Shaping a nanobody against a putative N-acetyltransferase

The starting design was a 120-residue nanobody that lay against a largely helical, hydrophobic patch on a putative N-acetyltransferase from Saccharomycetales. All structures and binding effects described here were computed, and none was measured.

Target sequence: MSIRKLTVEDFEPAVKCITACFESDQVDRYLSHCDGRTEAEARKLDEEIFGYIIYAHLMNGLVITIGDFEGIACWMPPGKNMDDWWTILRSGMWRLNFKFGAEGRARYFNEFLPLLNETKARVLGPERDQNSWYLVYLGTLPTARGKGYSRKLVEYVTAMADADFLYCYLESSAFENRAIYERFGFTYKDTIHLKREKEPIPLEIMVREPNPIIPERAQRKPVKADSPKLQVQHVEDMEEQPAMAPAAKI

Starting nanobody, numbered sequentially rather than by an antibody scheme: QVQLVESGGGLVQAGGSLRLSCAASGFTSDDYSLNWFRRAPGKEREFVAAIRWKDGPPFYTDSVQGRFTISRDHAKNTVSLQMNSLRPEDTAVYYCAAMSYVRGGFQLYWGQGTRVTVSA

Backbone model:
């Protein structure tokens, strides 16, 4: 399966894919299941939040799919972010100010966004905070797991990061995914918590340092020569990745 | 404490002009934008125009492009919206809003609004 870069014309299927991948994600539930909302109302709000974030990445980031919306990743490139004021206005993200009640605004604007942004700056330092690849969403549909999709979606960008000597960063909402990210070259750095519910919700912080690319190797040997053998020989590389694995930044 | 006070609303006939003004104060830095939003009767608020306080170009929603001009005056601490070629669908309460970046996130601050009525 080859990776395809998405455009704004892919907005609707991208939102549907991400919504399906993150159906049971506890961070998304934390943001949407407050202010007295019913389950149906919270699910609708989840989809709207995903829409704003996807649109922001289609505008300023990199959104890639594999298997025609069987897997998806949202990356923010070096020097880009989704919270620049033009992007906030164009994506409709400013509408969250009115769609949340008091508790939702406190969780999203006063806790979640500041915590994520302050953590990234602390863990990477000021230069790398602005000059790194940020994996915001990574998901694979349950029906498409075990096909190596998460590895391909991550390695599509880590190959570019290595060539440019750039770090990669993520926050993971699912503890079981640490080992999977470690196989992609990420190292655990810290655990942070969302604390406005009785039981705090953990997010694991992981960073990938660049591996230098030897120009003649990168040019002479397409990875395809090893792809069939890699899929058969590396059970851990073909291990199914849960749809709730990805870093989330809303 | 951030304060935003709008003025300049009123009644005008279609094809006419109005100039809205927003006095802004209480910011601890110059890293913010000033915006005009509007709410027509029975509708939700919508974005109209924005400009960064320090520098940079203005931005407009499509329906007002070429008719409305947002500008800033650093000496008076004001942002203005010049509204030309007004149409009845421009009838709304117009809000000045500030978008400020705090601790890597953003916050929205709102004025009380000024009413604009465009008669046919």
């Amino acid at each position: 399966m080859s990776i395809r870069k998405l455009t704004v014309e892919d907005f609707e299927p991208a939102v549907k894919c991400i919504t399906a991948c993150f159906e049971s994600d506890q961070v998304d539930r934390y943001l949407s299941h407050c202010d007295g909302r019913t389950e149906a109302e919270a699910r609708k709000l989840d989809e709207e939040i995903f829409g704003y974030i996807i649109y922001a990445h289609l505008m300023n980031g990199l959104v890639i799919t594999i298997g025609d919306f069987e897997g998806i990743a949202c990356w923010m490139p070096p020097g880009k972010n989704m919270d620049d004021w033009w992007t906030i206005l164009r994506s409709g993200m400013w509408r969250l100010n009115f769609k949340f009640g008091a508790e939702g605004r406190a969780r999203y604007f006063n806790e979640f966004l500041p915590l994520l942004n302050e953590t990234k700056a602390r863990v990477l330092g000021p230069e790398r905070d602005q000059n790194s690849w940020y994996l915001v969403y990574l998901g694979t549909l349950p029906t498409a797991r075990g096909k190596g999709y998460s590895r391909k979606l991550v390695e599509y960008v880590t190959a570019m990061a290595d060539a440019d000597f750039l770090y990669c960063y993520l926050e993971s909402s699912a503890f079981e995914n640490r080992a999977i990210y470690e196989r992609f070259g990420f190292t655990y750095k810290d655990t942070i918590h969302l604390k406005r519910e009785k039981e705090p919700i953990p997010l694991e912080i992981m960073v990938r340092e660049p591996n230098p690319i030897i120009p003649e190797r990168a040019q002479r040997k397409p990875v395809k020569a090893d792809s069939p053998k890699l899929q058969v020989q590396h059970v851990e590389d073909m291990e199914e990745q849960p749809a709730m694995a990805p870093a989330a930044k809303i | 404490q951030v304060q935003l006070v709008e003025s300049g609303g009123g009644l005008v006939q279609a094809g006419g002009s109005l100039r809205l003004s927003c006095a802004a104060s209480g910011f601890t830095s110059d890293d913010y934008s000033l915006n005009w939003f509007r709410r027509a009767p029975g509708k939700e608020r919508e974005f109209v125009a924005a400009i960064r306080w320090k520098d940079g170009p203005p931005f407009y929603t499509d329906s007002v492009q070429g008719r409305f001009t947002i500008s800033r005056d650093h000496a008076k601490n004001t942002v203005s919206l010049q509204m030309n070629s007004l149409r009845p669908e421009d009838t709304a309460v117009y809000y000045c809003a500030a978008m400020s970046y705090v601790r890597g996130g953003f916050q929205l601050y709102w004025g009380q609004g000024t009413r604009v009525t465009v008669s046919a």

The target's Trp85 was surrounded by binder residues from all three complementarity-determining regions (CDRs): Ser33 in CDR1, Ala50 and Arg52 in CDR2, and Met99 and Tyr101 in CDR3. Further along CDR3, Phe106 rested on target Ile88 and Phe109, and Leu108 on target Trp94 and Asn97. The binder's framework also took part, with Phe37, Arg45, Phe47 and Trp110 together covering target Leu89, Trp94 and Phe98. A script chose the edits, all in the binder, and made each mutant from the running best.

The first mutant combined Arg103→Pro, Phe106→Trp and Gln107→Arg in CDR3, and predicted affinity rose. The larger ring of Trp106 kept target Ile88 and Phe109 and also reached Met93, Leu230 and Ile250. Where glutamine had only grazed the target, Arg107 lay against its Phe109 and hydrogen-bonded to that residue's backbone and to Asn110. Pro103 gave up the old arginine's faint contacts, and binder Met99 lost target Leu89. Better burial and new hydrogen bonds may both have helped, though no edit was isolated. All three were carried forward.

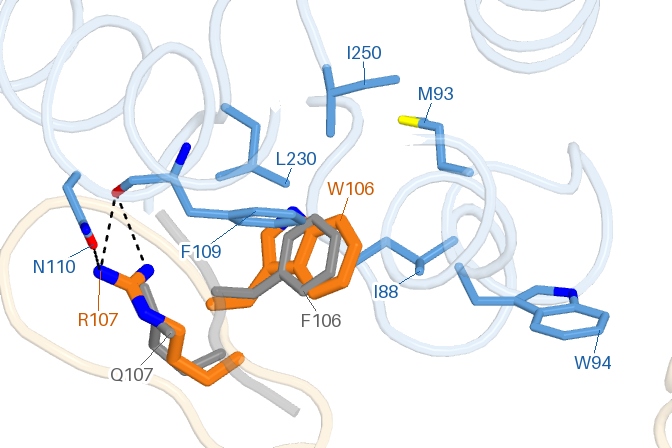
Phe106→Trp and Gln107→Arg near target Ile88, Met93, Phe109 and Asn110, with old side chains gray, new ones orange and target residues blue. Dashes in these pictures mark polar contacts in a single prediction; the description keeps to bonds found in a majority of the models.

With Ser33→Val, Phe59→Met and Gly105→Val, predicted affinity stayed about level. Val33 met target Trp85 as serine had, Met59 in CDR2 kept target Trp86 and added Trp85, and Val105 settled on target Leu113, which glycine had only brushed. The added packing brought no net benefit, and the running best was unchanged.

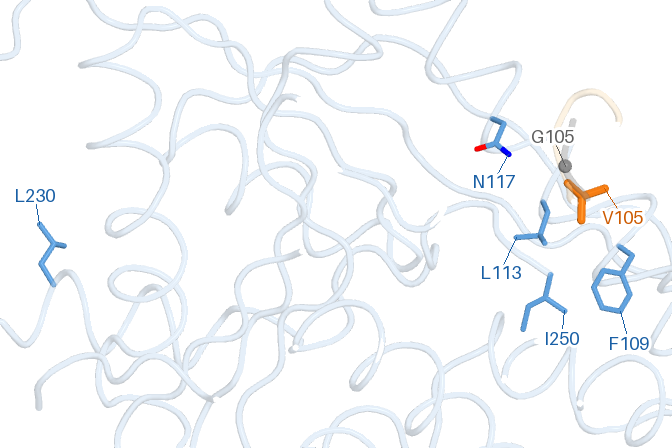
Gly105→Val with target Phe109, Leu113 and Asn117.

Asn35→Val with Trp106→Val made predicted affinity fall sharply. Asn35 in CDR1 had scarcely reached target Leu89, whereas Trp106 had been lodged among hydrophobic side chains. The mutant could not be placed reliably on the target. Replacing a broad ring with a short branched group seemed the likelier cause, although the two edits could not be separated.

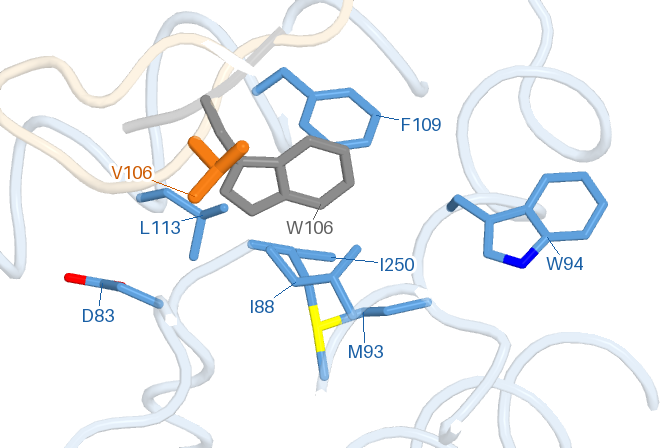
Trp106→Val with target Ile88, Met93, Trp94 and Phe109.

Under Gly105→Tyr alone, predicted affinity fell. The tyrosine leaned on target Pro114, but binder Arg107 lost its packing and hydrogen bond with target Phe109, and binder Tyr101 lost a hydrogen bond to the backbone of target Asp83. A bulky ring in place of a flexible glycine probably disturbed the loop, costing more than it added.

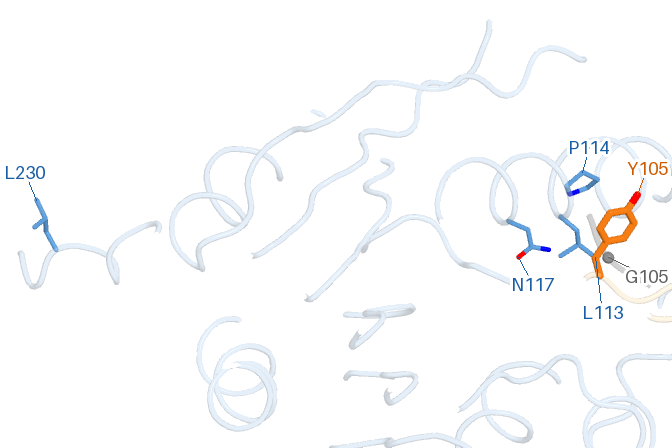
Gly105→Tyr with target Leu113, Pro114 and Asn117.

The single edit Trp106→Met brought a large fall in predicted affinity, and no dependable binding arrangement emerged. Methionine is hydrophobic but narrow and flexible. The surface around target Ile88, Met93 and Phe109 appeared to need a broad aromatic ring, which would also account for the valine result.

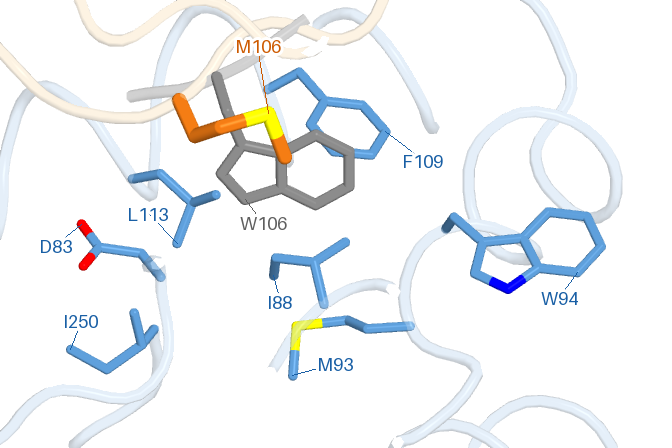
Trp106→Met with target Ile88, Met93, Trp94 and Phe109.

After Arg107→Met, predicted affinity fell steeply. Methionine held no lasting contact where arginine had engaged target Phe109 and Asn110. It retains much of arginine's length, but its side chain cannot donate hydrogen bonds, suggesting that the polar tip was what anchored this position.

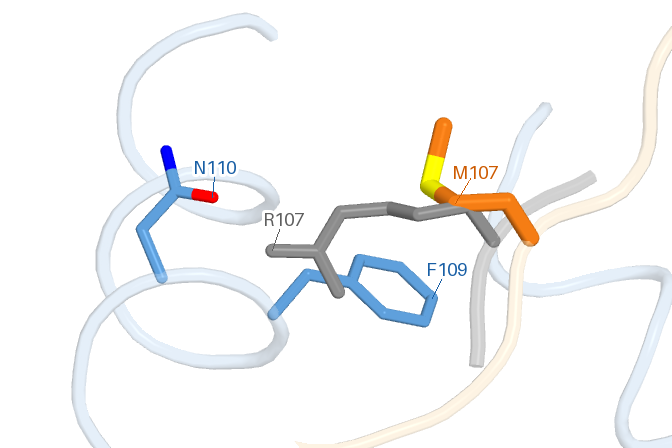
Arg107→Met with target Phe109 and Asn110.

The next mutant paired Met99→Leu with Tyr101→Ser, and predicted affinity rose. The binder shifted on the target, and Leu99 added target Leu89 to the Trp85 and Ile88 that methionine had touched. Ser101 only skimmed target Asp83, without tyrosine's hydrogen bond, and binder Trp110 left target Trp94. Branched leucine may have fitted the hydrophobic surface better, or the smaller serine may have let the binder resettle. Both edits entered the running best.

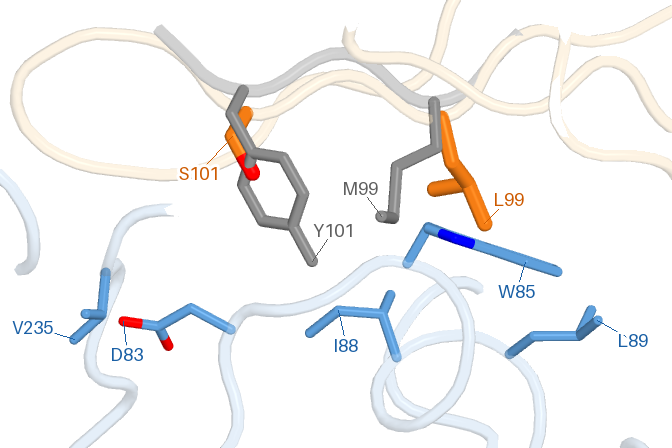
Met99→Leu and Tyr101→Ser with target Asp83, Trp85, Ile88 and Leu89, the old binder overlaid on the new pose.

When Pro58→Thr, Gly105→Tyr and Arg107→Lys were made together, predicted affinity fell. Position 58 in CDR2 had no stable target contact before or after. Tyr105 lay on target Leu113 and Pro114, but Lys107 let go of target Phe109, and the binder moved, drawing its Ala50 off target Trp85. Positive charge alone apparently could not reproduce arginine's contacts, though the tyrosine, already unfavorable by itself, may have contributed.

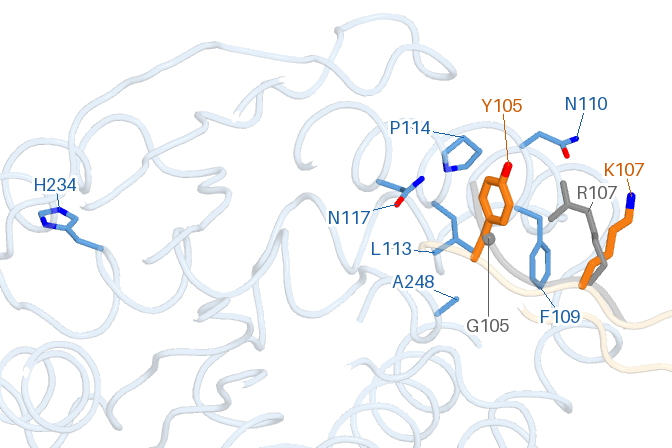
Gly105→Tyr and Arg107→Lys with target Phe109, Asn110, Leu113 and Pro114.

Ser33→Leu with Trp106→Ser produced a steep fall in predicted affinity and left the complex without a trustworthy structure. In the running best, Trp106 spanned target Ile88, Met93, Trp94 and Phe109, a surface that small, polar serine could hardly cover. Leucine may also have crowded target Trp85.

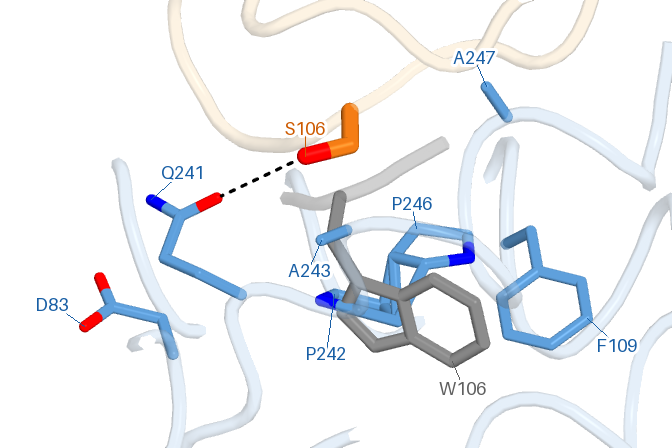
Trp106→Ser with target Asp83, Phe109, Gln241 and Pro242.

For Ser33→Gln, Pro57→Glu and Gly104→Ile, predicted affinity also fell a long way, again with no reliable placement. Beforehand, Ser33 had rested on target Trp85, Pro57 in CDR2 had made no lasting contact, and Gly104 had grazed target Leu113, Pro114 and Asn117. Crowding at position 33 was one possible cause, but replacing proline or glycine can also reshape a loop.

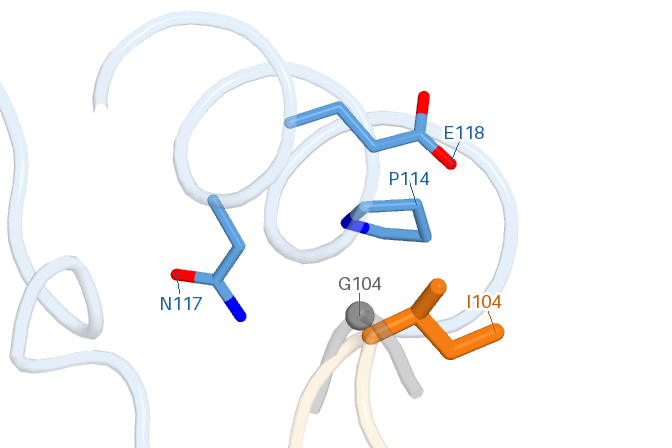
Gly104→Ile with target Pro114, Asn117 and Glu118.

With Trp53→Ser in CDR2, predicted affinity rose. Neither side chain held a steady contact with the target, so direct contacts did not explain the gain. The binder shifted, its Asp31 gaining a hydrogen bond to target Trp85 and its Phe59 trading Trp85 for target Arg90. Binder Ala50 also left Trp85, and binder Glu44 lost a salt bridge to target Arg95. Removing the bulky ring perhaps allowed a better overall seating. This mutant became the running best.

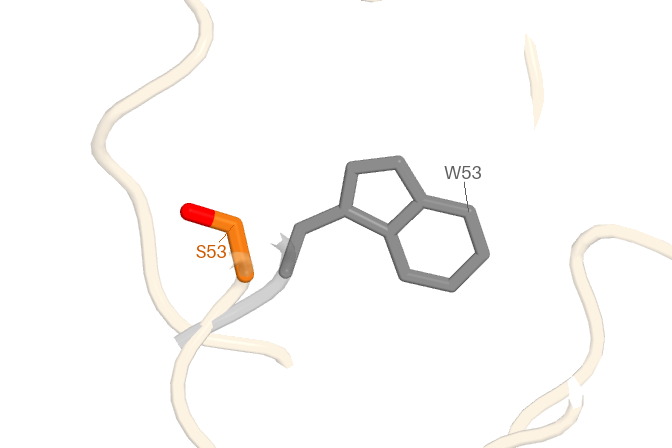
Trp53→Ser, with no target residue near enough to be drawn.

Combining Leu99→Ile, Gly104→Tyr and Leu108→Trp made predicted affinity fall sharply. Ile99 lost target Leu89, and Trp108 left target Asn97 and Phe98 for Trp94 and Ile250. Tyr104 kept the backbone hydrogen bond that glycine made to target Asn117 and added packing there and on Glu118. Elsewhere, binder Asp31 and Ser101 lost hydrogen bonds to target Trp85 and Asp83, and binder Trp106 lost target Met93. The altered shapes seemed to unsettle much of the interface.

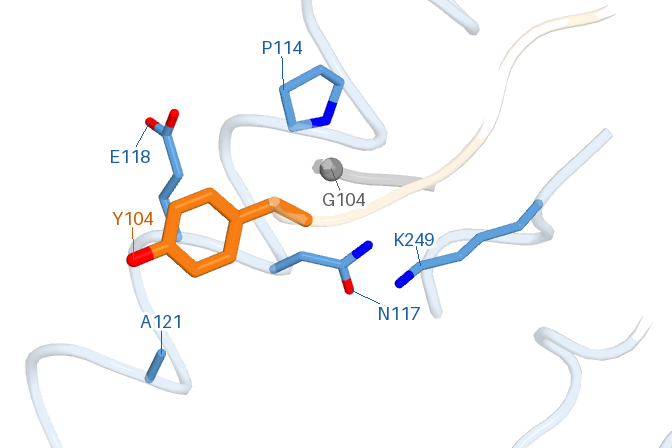
Gly104→Tyr with target Pro114, Asn117 and Glu118.

The mutant carrying Arg52→Val, Phe59→Glu and Gly104→Ile showed a fall in predicted affinity. Val52 still met target Trp85, and Ile104 kept its backbone bond while adding target Pro114 and Glu118. Glu59, however, moved from target Trp86 and Arg90 to Trp85. Binder Ala50 regained Trp85, but Asp31 lost its bond there, and binder Leu108 slipped off target Phe98. Losing the ring at 59 may have mattered, but methionine had been tolerated there, so nonpolar character was the more plausible need.

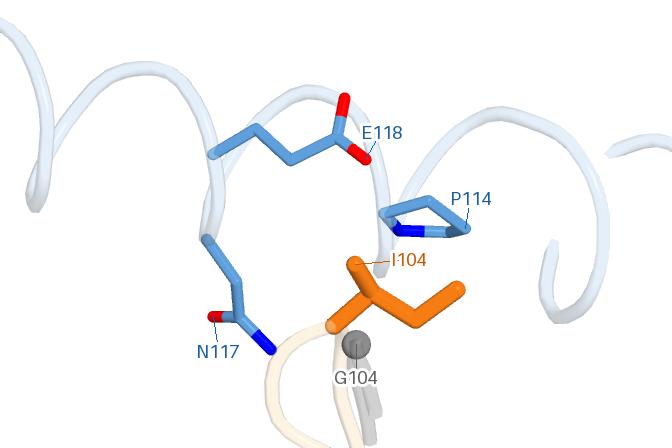
Gly104→Ile with target Pro114, Asn117 and Glu118.

Ser33→Lys, by itself, caused a large fall in predicted affinity, and no convincing complex was modelled. A long, charged side chain had replaced a small one pressed against target Trp85. Since valine had been tolerated, while leucine and glutamine had both accompanied steep falls, limited room was a better inference than charge alone.

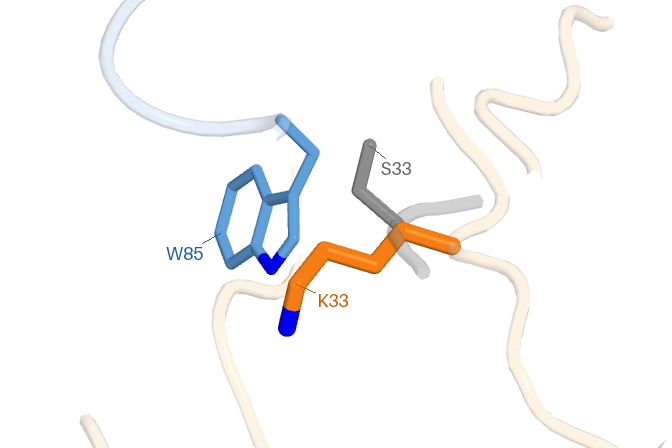
Ser33→Lys with target Trp85, the mutant overlaid on the earlier design's pose.

On reverting one position with Arg107→Gln, predicted affinity fell. Glutamine kept neither the packing nor the hydrogen bond with target Phe109. Binder Asp31, Trp106 and Leu108 also lost contacts with target Trp85, Tyr108 and Phe98, respectively. Arginine's long reach and flat, hydrogen-donating tip probably helped to hold the wider interface in place.

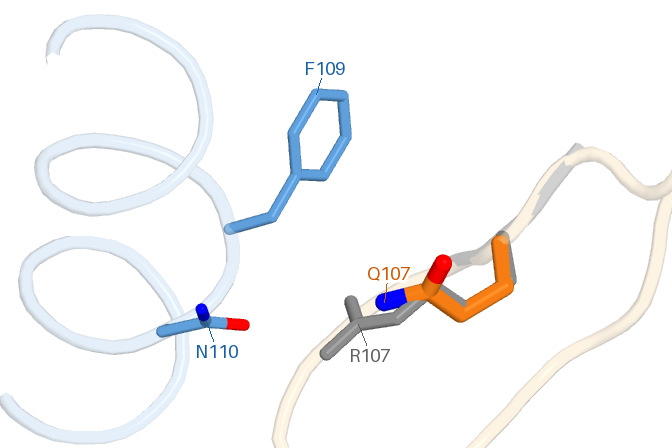
Arg107→Gln with target Phe109 and Asn110.

Leu108→Phe made predicted affinity fall steeply. Like tryptophan before it, the ring went to target Trp94 and abandoned Asn97 and Phe98. Binder Glu44 recovered its salt bridge to target Arg95, but binder Leu99 lost target Leu89, and the binder's Asp31 and Ser101 lost their hydrogen bonds. A rigid ring apparently could not occupy leucine's place.

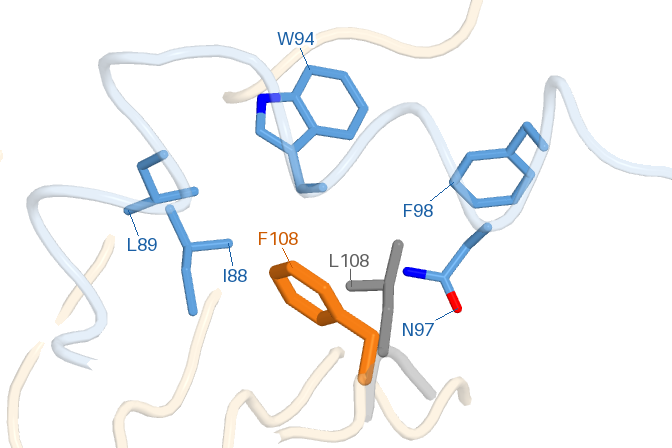
Leu108→Phe with target Trp94, Asn97 and Phe98.

The best design overall carried Trp53→Ser, Met99→Leu, Tyr101→Ser, Arg103→Pro, Phe106→Trp and Gln107→Arg. Its predicted affinity was far above that of the start, and its interface was modelled with confidence.

Final sequence: QVQLVESGGGLVQAGGSLRLSCAASGFTSDDYSLNWFRRAPGKEREFVAAIRSKDGPPFYTDSVQGRFTISRDHAKNTVSLQMNSLRPEDTAVYYCAALSSVPGGWRLYWGQGTRVTVSA

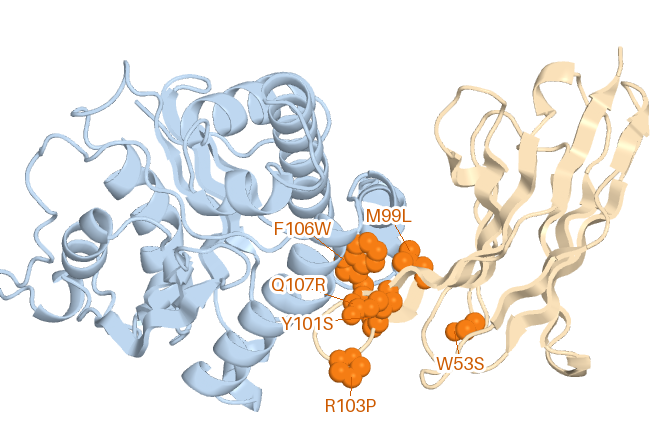
The whole final complex, with the target pale blue, the binder pale orange and side chains that differ from the start as orange spheres.

Against this target, the predictions favor closely fitted hydrophobic side chains in CDR3, edged by hydrogen bonds. They favor tryptophan at binder position 106, covering target Ile88, Met93, Trp94, Tyr108 and Phe109, and arginine at 107, bonded to the backbone of target Phe109. Leucine suits 108, against target Asn97 and Phe98, and, on less direct evidence, 99, against target Trp85, Ile88 and Leu89. Position 33 is best kept small beside target Trp85, and serine is preferred to tryptophan at 53, away from direct contact. Binder Phe59 and the unedited framework residues cover the rest of the patch. The predictions argue against long side chains at 33, tyrosine at 105, nonaromatic residues at 106, substitutes for arginine at 107 and aromatic rings at 108.